# Substitutions in a minibinder against a DUF6950 protein

A protein surface that mixes exposed nonpolar groups with long, charged side chains poses a double problem: a binder has to cover the former without stranding the latter away from water or a polar partner. This site, on a DUF6950 domain-containing protein from Gammaproteobacteria, was such a surface, with tryptophans and arginines spread over helices, strands and loops.

Target sequence: MKQPNWTLKLPETIRAAMSRPFSWGEFDCCIFASKCIYAQCGFSPIKPYLNHYKTKSEAFNLIKSKFGSLEKAVSHYFKSIEIERVQRGDLVLFKGEDGDSLAVVWAGHYWGVTPQGVKPVQITPIKAWRVE

Starting binder sequence: NKIKELVEIAKNIRKEIVKIMKKFVPKEKVKKIPEIKGEKVTEKDVNKIYNEVDKILKDLYKKDIDKAFELDEKLAEELGPLPENLLKEIEKLN

Computed backbone of the complex, before any changes:
């Protein structure tokens, strides 16, 4: 369930993330997605896993062991929706350079983590979820 | 009477969007935002409005990212959850 003022909290989260450099375990696509979920819903899926990984391999091994895949991890928390039905705040899955990655929908953009911070990214979503 | 209520809500949302966007982008771009004209409103009608707003914002992000964020934040502040709530109310009338 979305919290009051989520429509202000989410863009603030995205704007703050634009200056955060990518770093596995400190600021990556899962941490960014969890911050966006926190802004909208008041809970953070990544919280139990913070400080349990510091590298790409550790991150993907943790996801695999706990959920089986990044897709299944997101589906554990949210219902999947048709990609055509995404709305502000929803999450999408896409194939990034390092494997599966996530982006948040805001203002007609997919916002994803890049080495230079969070930016509007040109991606083809392969699955989407309603964040609520 | 709910049908007429949703039409008025949609018209008011469109009106507020136009009011805000006129301060940020050229008048000819704002004119492309579709009007609500019928006696009832569908999800498709509302999405045409939101998609045109998104198109204008995408272009603004390429040209002037600071202004684009200012517009985004103003739209979010003034409209809040109303865009999503309208779509949910329309869905209930299936």
């Amino acid at each position: 369930m979305k919290q009051p003022n989520w429509t202000l909290k989410l863009p603030e989260t995205i704007r703050a993330a634009m200056s955060r450099p990518f770093s596995w375990g400190e600021f990556d696509c899962c941490i960014f997605a969890s911050k966006c979920i926190y802004a909208q819903c008041g809970f953070s899926p990544i919280k139990p896993y913070l400080n349990h990984y510091k590298t790409k391999s550790e991150a993907f091994n943790l996801i695999k062991s706990k959920f089986g895949s990044l897709e299944k991890a997101v589906s554990h928390y949210f219902k999947s929706i048709e990609i055509e039905r995404v709305q502000r705040g929803d999450l999408v899955l896409f194939k990034g350079e390092d494997g599966d990655s996530l982006a948040v929908v805001w203002a007609g953009h997919y916002w994803g983590v890049t080495p230079q911070g969070v930016k509007p990214v040109q991606i083809t979503p392969i699955k989407a979820w309603r964040v609520e | 009477n709910k049908i007429k209520e949703l039409v008025e809500i949609a018209k008011n949302i469109r009106k507020e969007i136009v009011k805000i966007m006129k301060k940020f982008v050229p008048k000819e771009k704002v004119k492309k935002i579709p009007e609500i004209k019928g006696e009832k409103v569908t999800e498709k009608d509302v999405n045409k409005i939101y998609n045109e707003v998104d198109k204008i914002l995408k272009d603004l992000y390429k040209k002037d990212i600071d202004k684009a964020f200012e517009l985004d934040e103003k739209l979010a502040e003034e409209l809040g959850p109303l865009p999503e709530n309208l779509l949910k109310e329309i869905e209930k009338l299936n």

All structures were predicted, and every binding outcome was computed from them rather than measured. The starting design, a helical minibinder of 94 residues, could not be placed on the target with confidence. Each round was built on the best design so far and compared with it.

## Round 1: E84S

E84S shortened a glutamate in binder helix 5 and removed its charge. Without a reliable starting pose, E84 had no known partners. The prediction was that E84S weakened binding. The variant's placement was also uncertain, so no contact could explain the result, and the substitution was dropped.

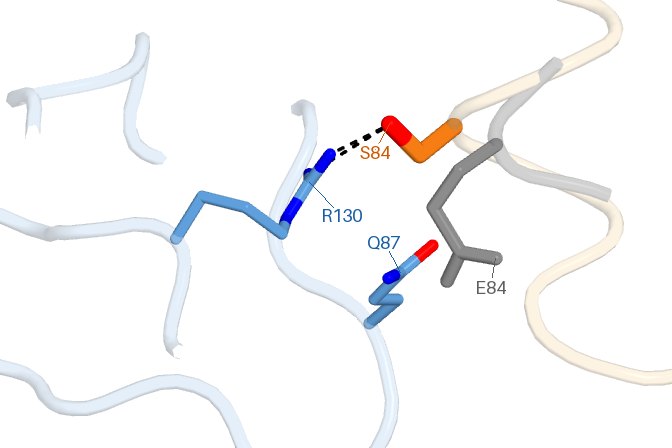
E84S near target Q87 and R130, with the old side chain in gray, the new one in orange and target residues in blue. Only one of the repeated predictions is pictured each time, with dashes for its possible hydrogen bonds; the discussion ignores those that don't recur across predictions.

## Round 2: D72L/E77I

D72L/E77I made two acidic positions in binder helix 4 hydrophobic; neither had assignable contacts. The resulting complex was predicted to be looser than with the best design so far. No trustworthy pose emerged, the two effects could not be separated, and neither substitution was kept.

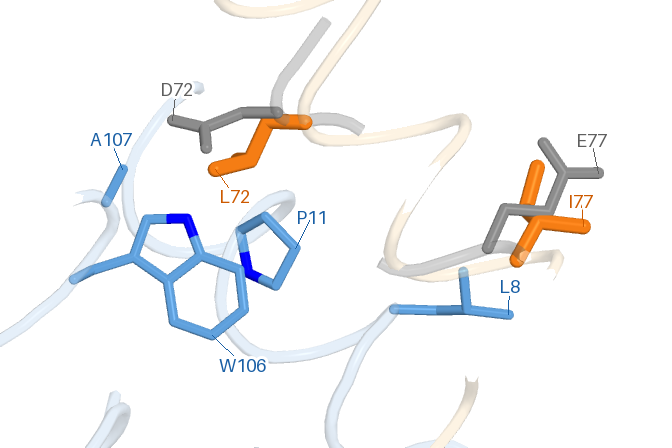
D72L/E77I with target L8, P11, W106 and A107.

## Round 3: I65T/D72Y

I65T/D72Y put a small polar residue and an aromatic ring into binder helix 4, at positions whose partners were unknown. With this pair, predicted affinity decreased. The binder still had no dependable orientation to offer an explanation, and the starting sequence stood.

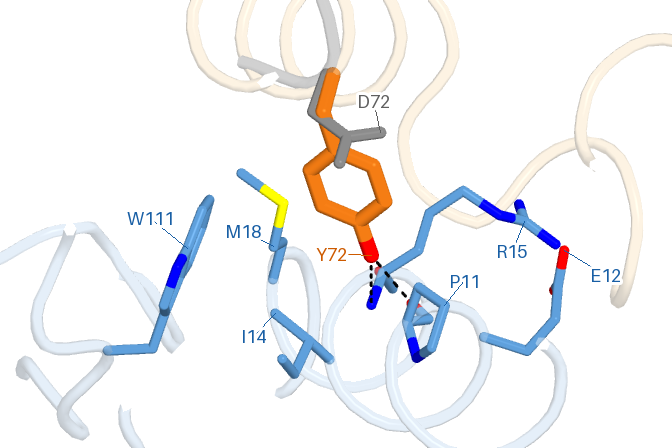
D72Y with target P11, E12, I14, R15, M18 and W111.

## Round 4: K58R

K58R exchanged one positive side chain for another in binder helix 3, where the lysine's contacts were undefined. Following K58R, predicted binding was enhanced, and the substitution was carried forward.

The binder now had a credible pose, with R58 lying against target G108 and H109 and hydrogen bonding to the G108 backbone. Arginine's flat guanidinium group, rich in hydrogen-bond donors, probably suited this exposed backbone better than lysine's amine.

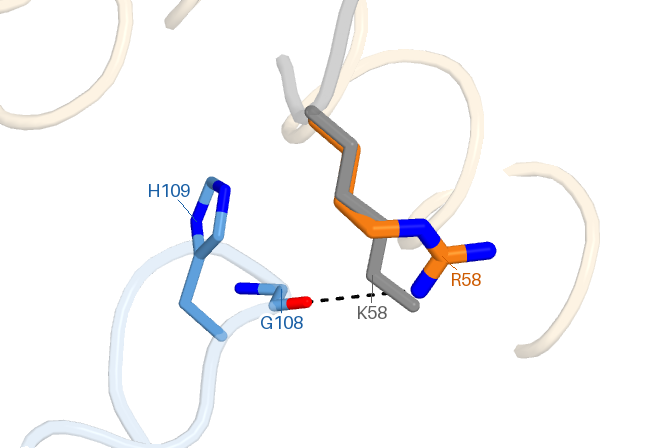
K58R beside target G108 and H109.

## Round 5: P81G

P81G removed a proline in binder helix 5 that had only grazed target Q87. The variant's modelled grip on the target tightened, and G81 was kept.

The glycine itself merely brushed target Q87 and R88. However, binder L82 gained a backbone hydrogen bond to Q87 and contact with R85, and binder F69 reached target M18. Binder E77 lost target T7, and E91 lost its salt bridge to R85. A small, flexible residue may have let the neighbouring backbone settle against the target loop.

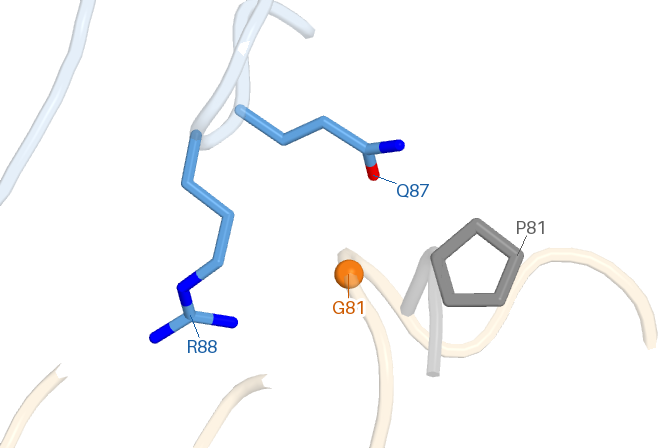
P81G beside target Q87 and R88.

## Round 6: D66W

D66W replaced an aspartate in binder helix 4 that formed a salt bridge with target R15. The prediction was that D66W greatly weakened binding. The tryptophan rested against target R15 and M18, but this added surface apparently could not make up for the lost charge pairing. D66 stayed.

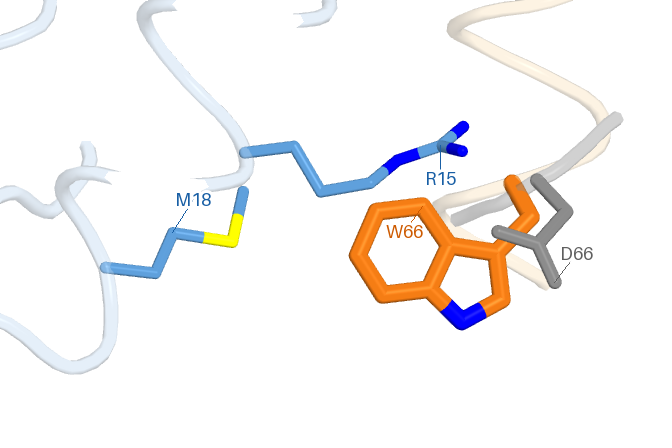
D66W with target R15 and M18.

## Round 7: L57G/D66N

L57G/D66N removed a helix 3 leucine that lay against target A107 and neutralized the aspartate paired with target R15. This complex was expected to be far looser than with the best design so far, and the pair was discarded.

G57 and N66 hardly reached those partners. Binder F69, E73 and A76 also lost target M18, W106 and R88, respectively. The missing salt bridge echoed round 6, but glycine could also have destabilized helix 3, so neither substitution could be blamed alone.

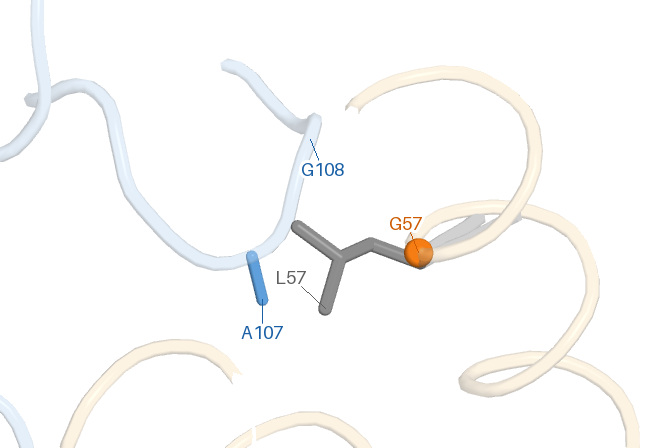
L57G beside target A107 and G108.

## Round 8: D72G/E73K

D72G/E73K altered adjacent residues in binder helix 4. D72 had contacted target R88, W106 and A107, with a salt bridge to R88 and a hydrogen bond to the A107 backbone; E73 had touched P11 and W106. With this pair, predicted affinity increased, and both were carried forward.

G72 only skimmed W106, while K73 retained P11. Binder F69 lost target M18, W106 and A107, but binder E77 gained L8, and E84 gained W6 and Q87. The binder may have shifted into a better fit, though the contacts did not clearly explain the gain or assign it to either substitution.

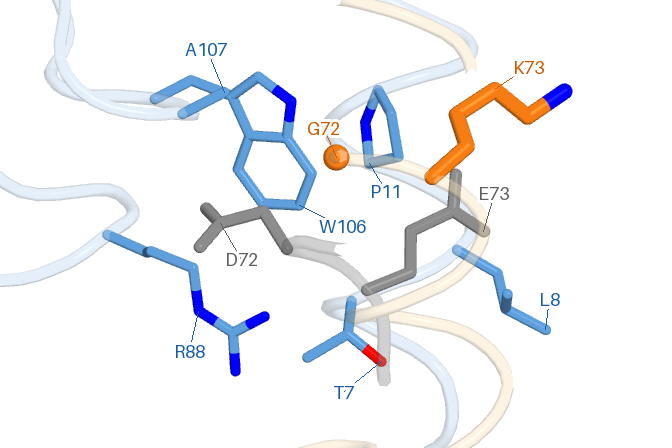
D72G/E73K with target T7, L8, P11, R88, W106 and A107.

## Round 9: E43R/A76L

E43R/A76L reversed a helix 3 charge that paired with target R85 and enlarged a helix 4 alanine lying against target T7 and W106. Following these substitutions, predicted binding was sharply reduced, and both were dropped.

R43 found no lasting partner, while L76 met target T7, L8 and P11. Binder Y61 gained A107 and F69 regained M18, but E84 lost W6 and Q87. The broken salt bridge, displacement by the larger leucine, or both could have been responsible.

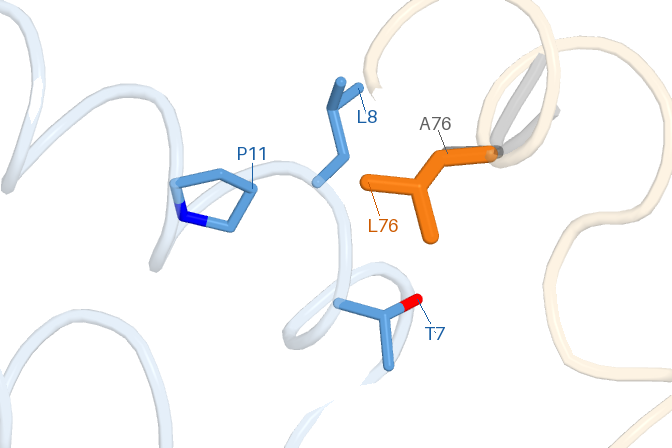
A76L with target T7, L8 and P11.

## Round 10: E91A

E91A truncated a glutamate in binder helix 5 that, in the current model, again formed a salt bridge with target R85. The variant's predicted grip loosened, so E91 stayed. Alanine made no persistent target contact, and binder E77 lost target L8. A side chain too short to reach R85 probably accounted for the decline.

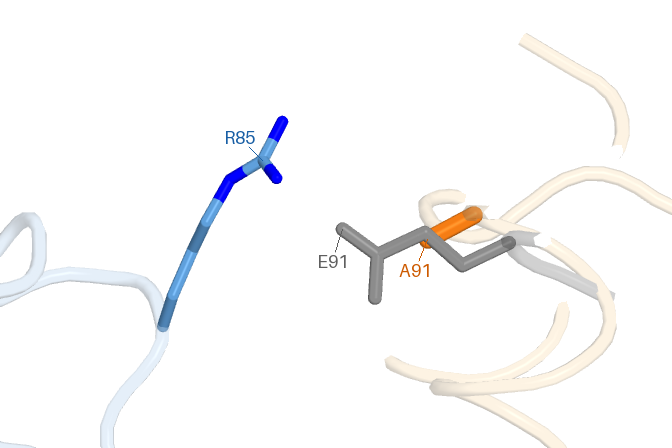
E91A near target R85.

## Round 11: G81W

G81W put a large ring in binder helix 5, where glycine had lightly touched target W6, T7 and R88. The prediction was that G81W weakened binding severely, and it was set aside.

W81 contacted target K2 and W6, while binder E84 lost W6. Together with the preference for glycine over proline, this suggested that the position needed to stay small so that its neighbours could approach the target.

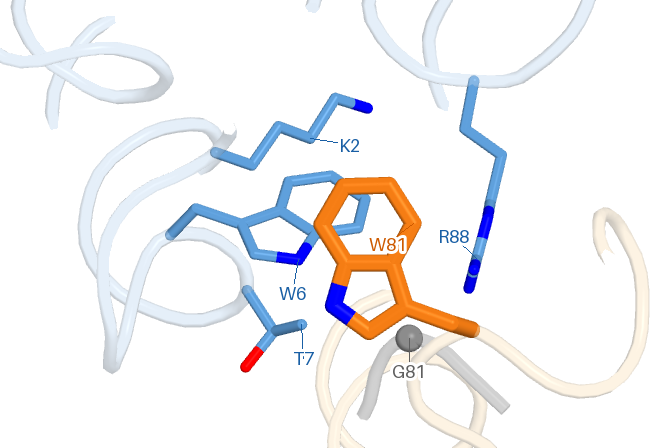
G81W with target K2, W6, T7 and R88.

## Round 12: E84A

E84A removed a helix 5 side chain that leaned on target W6 and Q87 and formed a salt bridge with R88. The modelled complex was much looser than with the best design so far, and E84 was retained.

The variant could no longer be positioned reliably. Glutamate probably supplied both reach and a complementary charge, which neither alanine nor the serine of round 1 could provide.

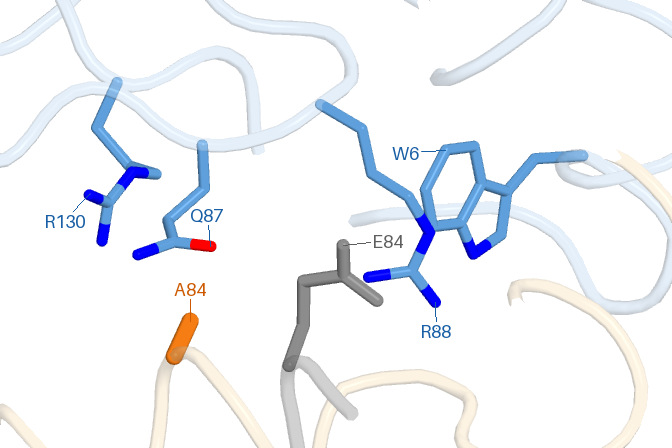
E84A with target W6, Q87, R88 and R130.

## Round 13: L57Q

L57Q made the helix 3 residue resting on target A107 polar. With L57Q, predicted affinity increased, and the substitution was carried forward.

Q57 kept the A107 contact. Binder F69 recovered target M18 and W106, while A76 lost W106. Glutamine may have preserved enough length for packing while better tolerating a partly wet edge, but its own contacts did not explain the improvement.

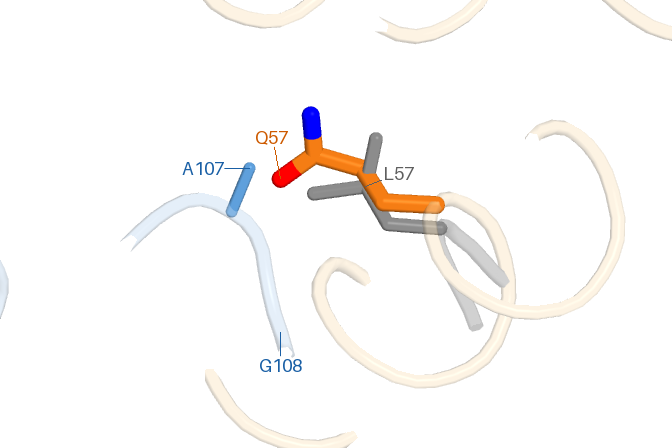
L57Q beside target A107 and G108.

## Round 14: Y50L/E91R

Y50L/E91R changed a helix 3 tyrosine with no consistent target contact and reversed the charge of E91, which by then only grazed target R85. Following this pair, predicted binding was reduced, and neither was kept.

L50 also stayed clear of the target. R91 hydrogen bonded to target Q87 but sat near the positive R85 and R130, and binder D54 gained a hydrogen bond to the G108 backbone. Repulsion or a change within the binder might have mattered; the pair could not distinguish them.

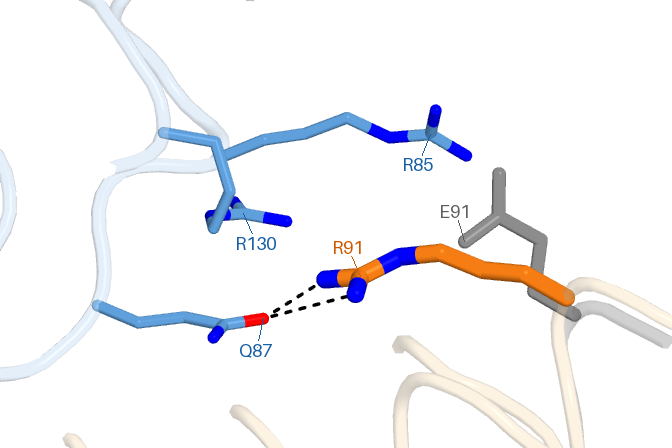
E91R with target R85, Q87 and R130.

## Round 15: D54N

D54N neutralized a helix 3 aspartate lying against target G108. The variant's computed grip loosened, and D54 stayed.

N54 still touched G108. Binder Y61 traded target P120 for A107 and A76 gained L8, while F69 lost I14 and W106. The charge may have helped hold the helices in position, given the poorer seating of F69 without it.

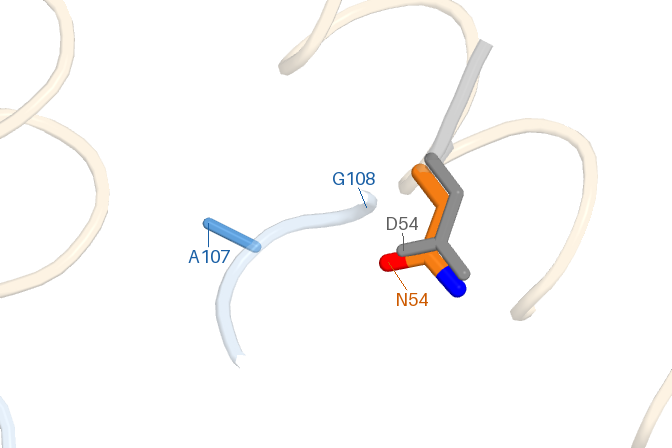
D54N beside target A107 and G108.

## Round 16: K31E

K31E reversed a charge in binder helix 2, at a position with no regular target contact. The prediction was that K31E weakened binding, so it was dropped. E31 likewise touched nothing consistently, although binder F69 lost target W106. No direct contact explained the result.

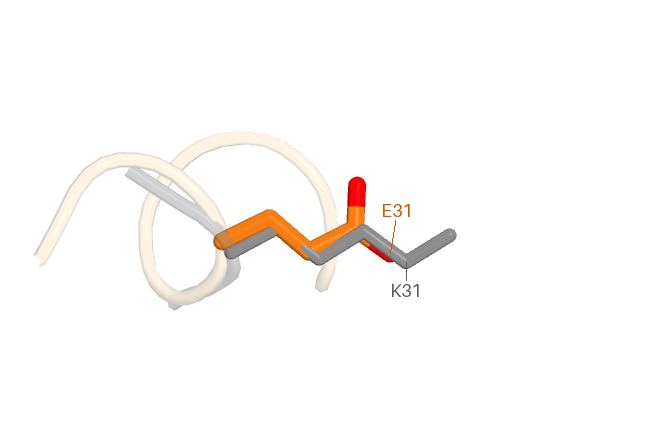
K31E, with no target residue close enough to be drawn.

## Round 17: A68L/E91R

A68L/E91R enlarged a helix 4 alanine that had no stable target contact and again replaced the glutamate grazing target R85. This complex was predicted to be tighter than with the best design so far, and both substitutions were kept.

L68 nestled against target W106, A107 and W111. R91 touched R85, still close to like charges on R85 and R130. Binder A76 gained target L8 and E84 packed against R88, while K73 lost P11. The leucine's new hydrophobic contact was a plausible source of the gain, but neither substitution was tested alone.

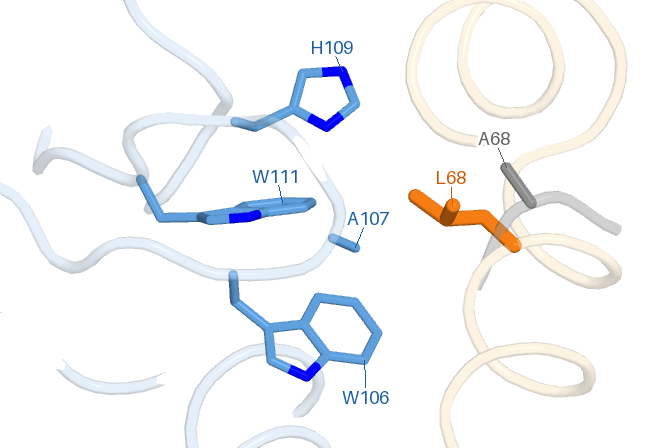
A68L with target W106, A107, H109 and W111.

## Round 18: F69K

F69K put a charge in place of the helix 4 ring that contacted target P11, I14, R15, M18, W106 and W111. With F69K, predicted affinity fell steeply, and F69 was retained.

The variant had no convincing pose. Lysine probably could not fill this largely nonpolar patch, and would have brought a positive charge near target R15.

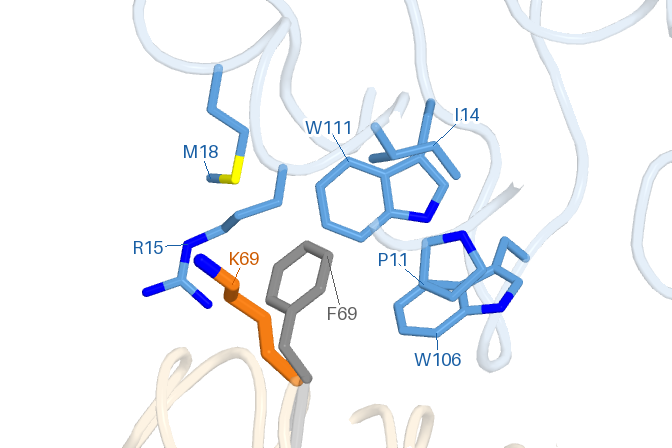
F69K with target P11, I14, R15, M18, W106 and W111.

## What the target wanted from a binder

The best design overall came from round 17 and carried L57Q/K58R/A68L/D72G/E73K/P81G/E91R. Its interface was confidently modelled, and its predicted binding was far better than that of the start.

Final binder sequence: NKIKELVEIAKNIRKEIVKIMKKFVPKEKVKKIPEIKGEKVTEKDVNKIYNEVDKIQRDLYKKDIDKLFELGKKLAEELGGLPENLLKEIRKLN

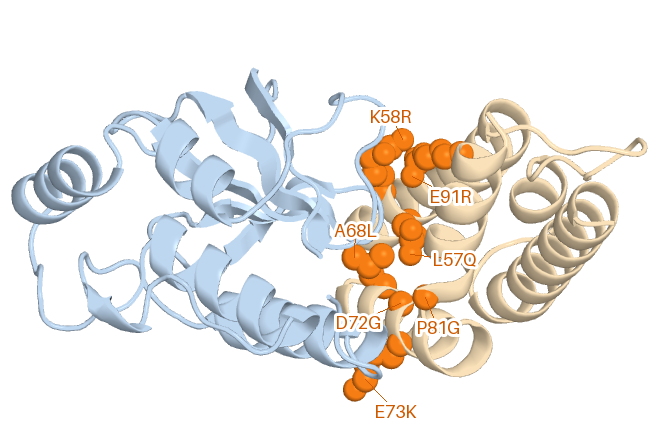
The final complex, with the target in pale blue, the binder in pale orange and side chains that differ from the start as orange spheres.

The predictions favored a hydrophobic centre on binder helix 4: an aromatic ring at 69 between the target's helical face and W106 and W111, probably helped by leucine at 68. On helix 3, they favored arginine at 58 for the target G108 backbone, aspartate at 54 and glutamine at 57, with Y61 covering target H109, W111 and P120.

Around that centre, they favored acidic side chains facing target arginines: D66 for R15, E84 for R88 and, less certainly, E43 for R85. Glycine was preferred at 81. G72, K73 and R91 were supported only in combination, and R91 remained close to like charges.

The changes to avoid, by these predictions, were lysine at 69, bulk at 81, short neutral residues at 84, and loss of the charge at 54 or 66. Tryptophans at 66 and 81 both found target contacts yet sharply lowered predicted binding, so extra surface was a poor trade when it cost a salt bridge or a neighbour's fit.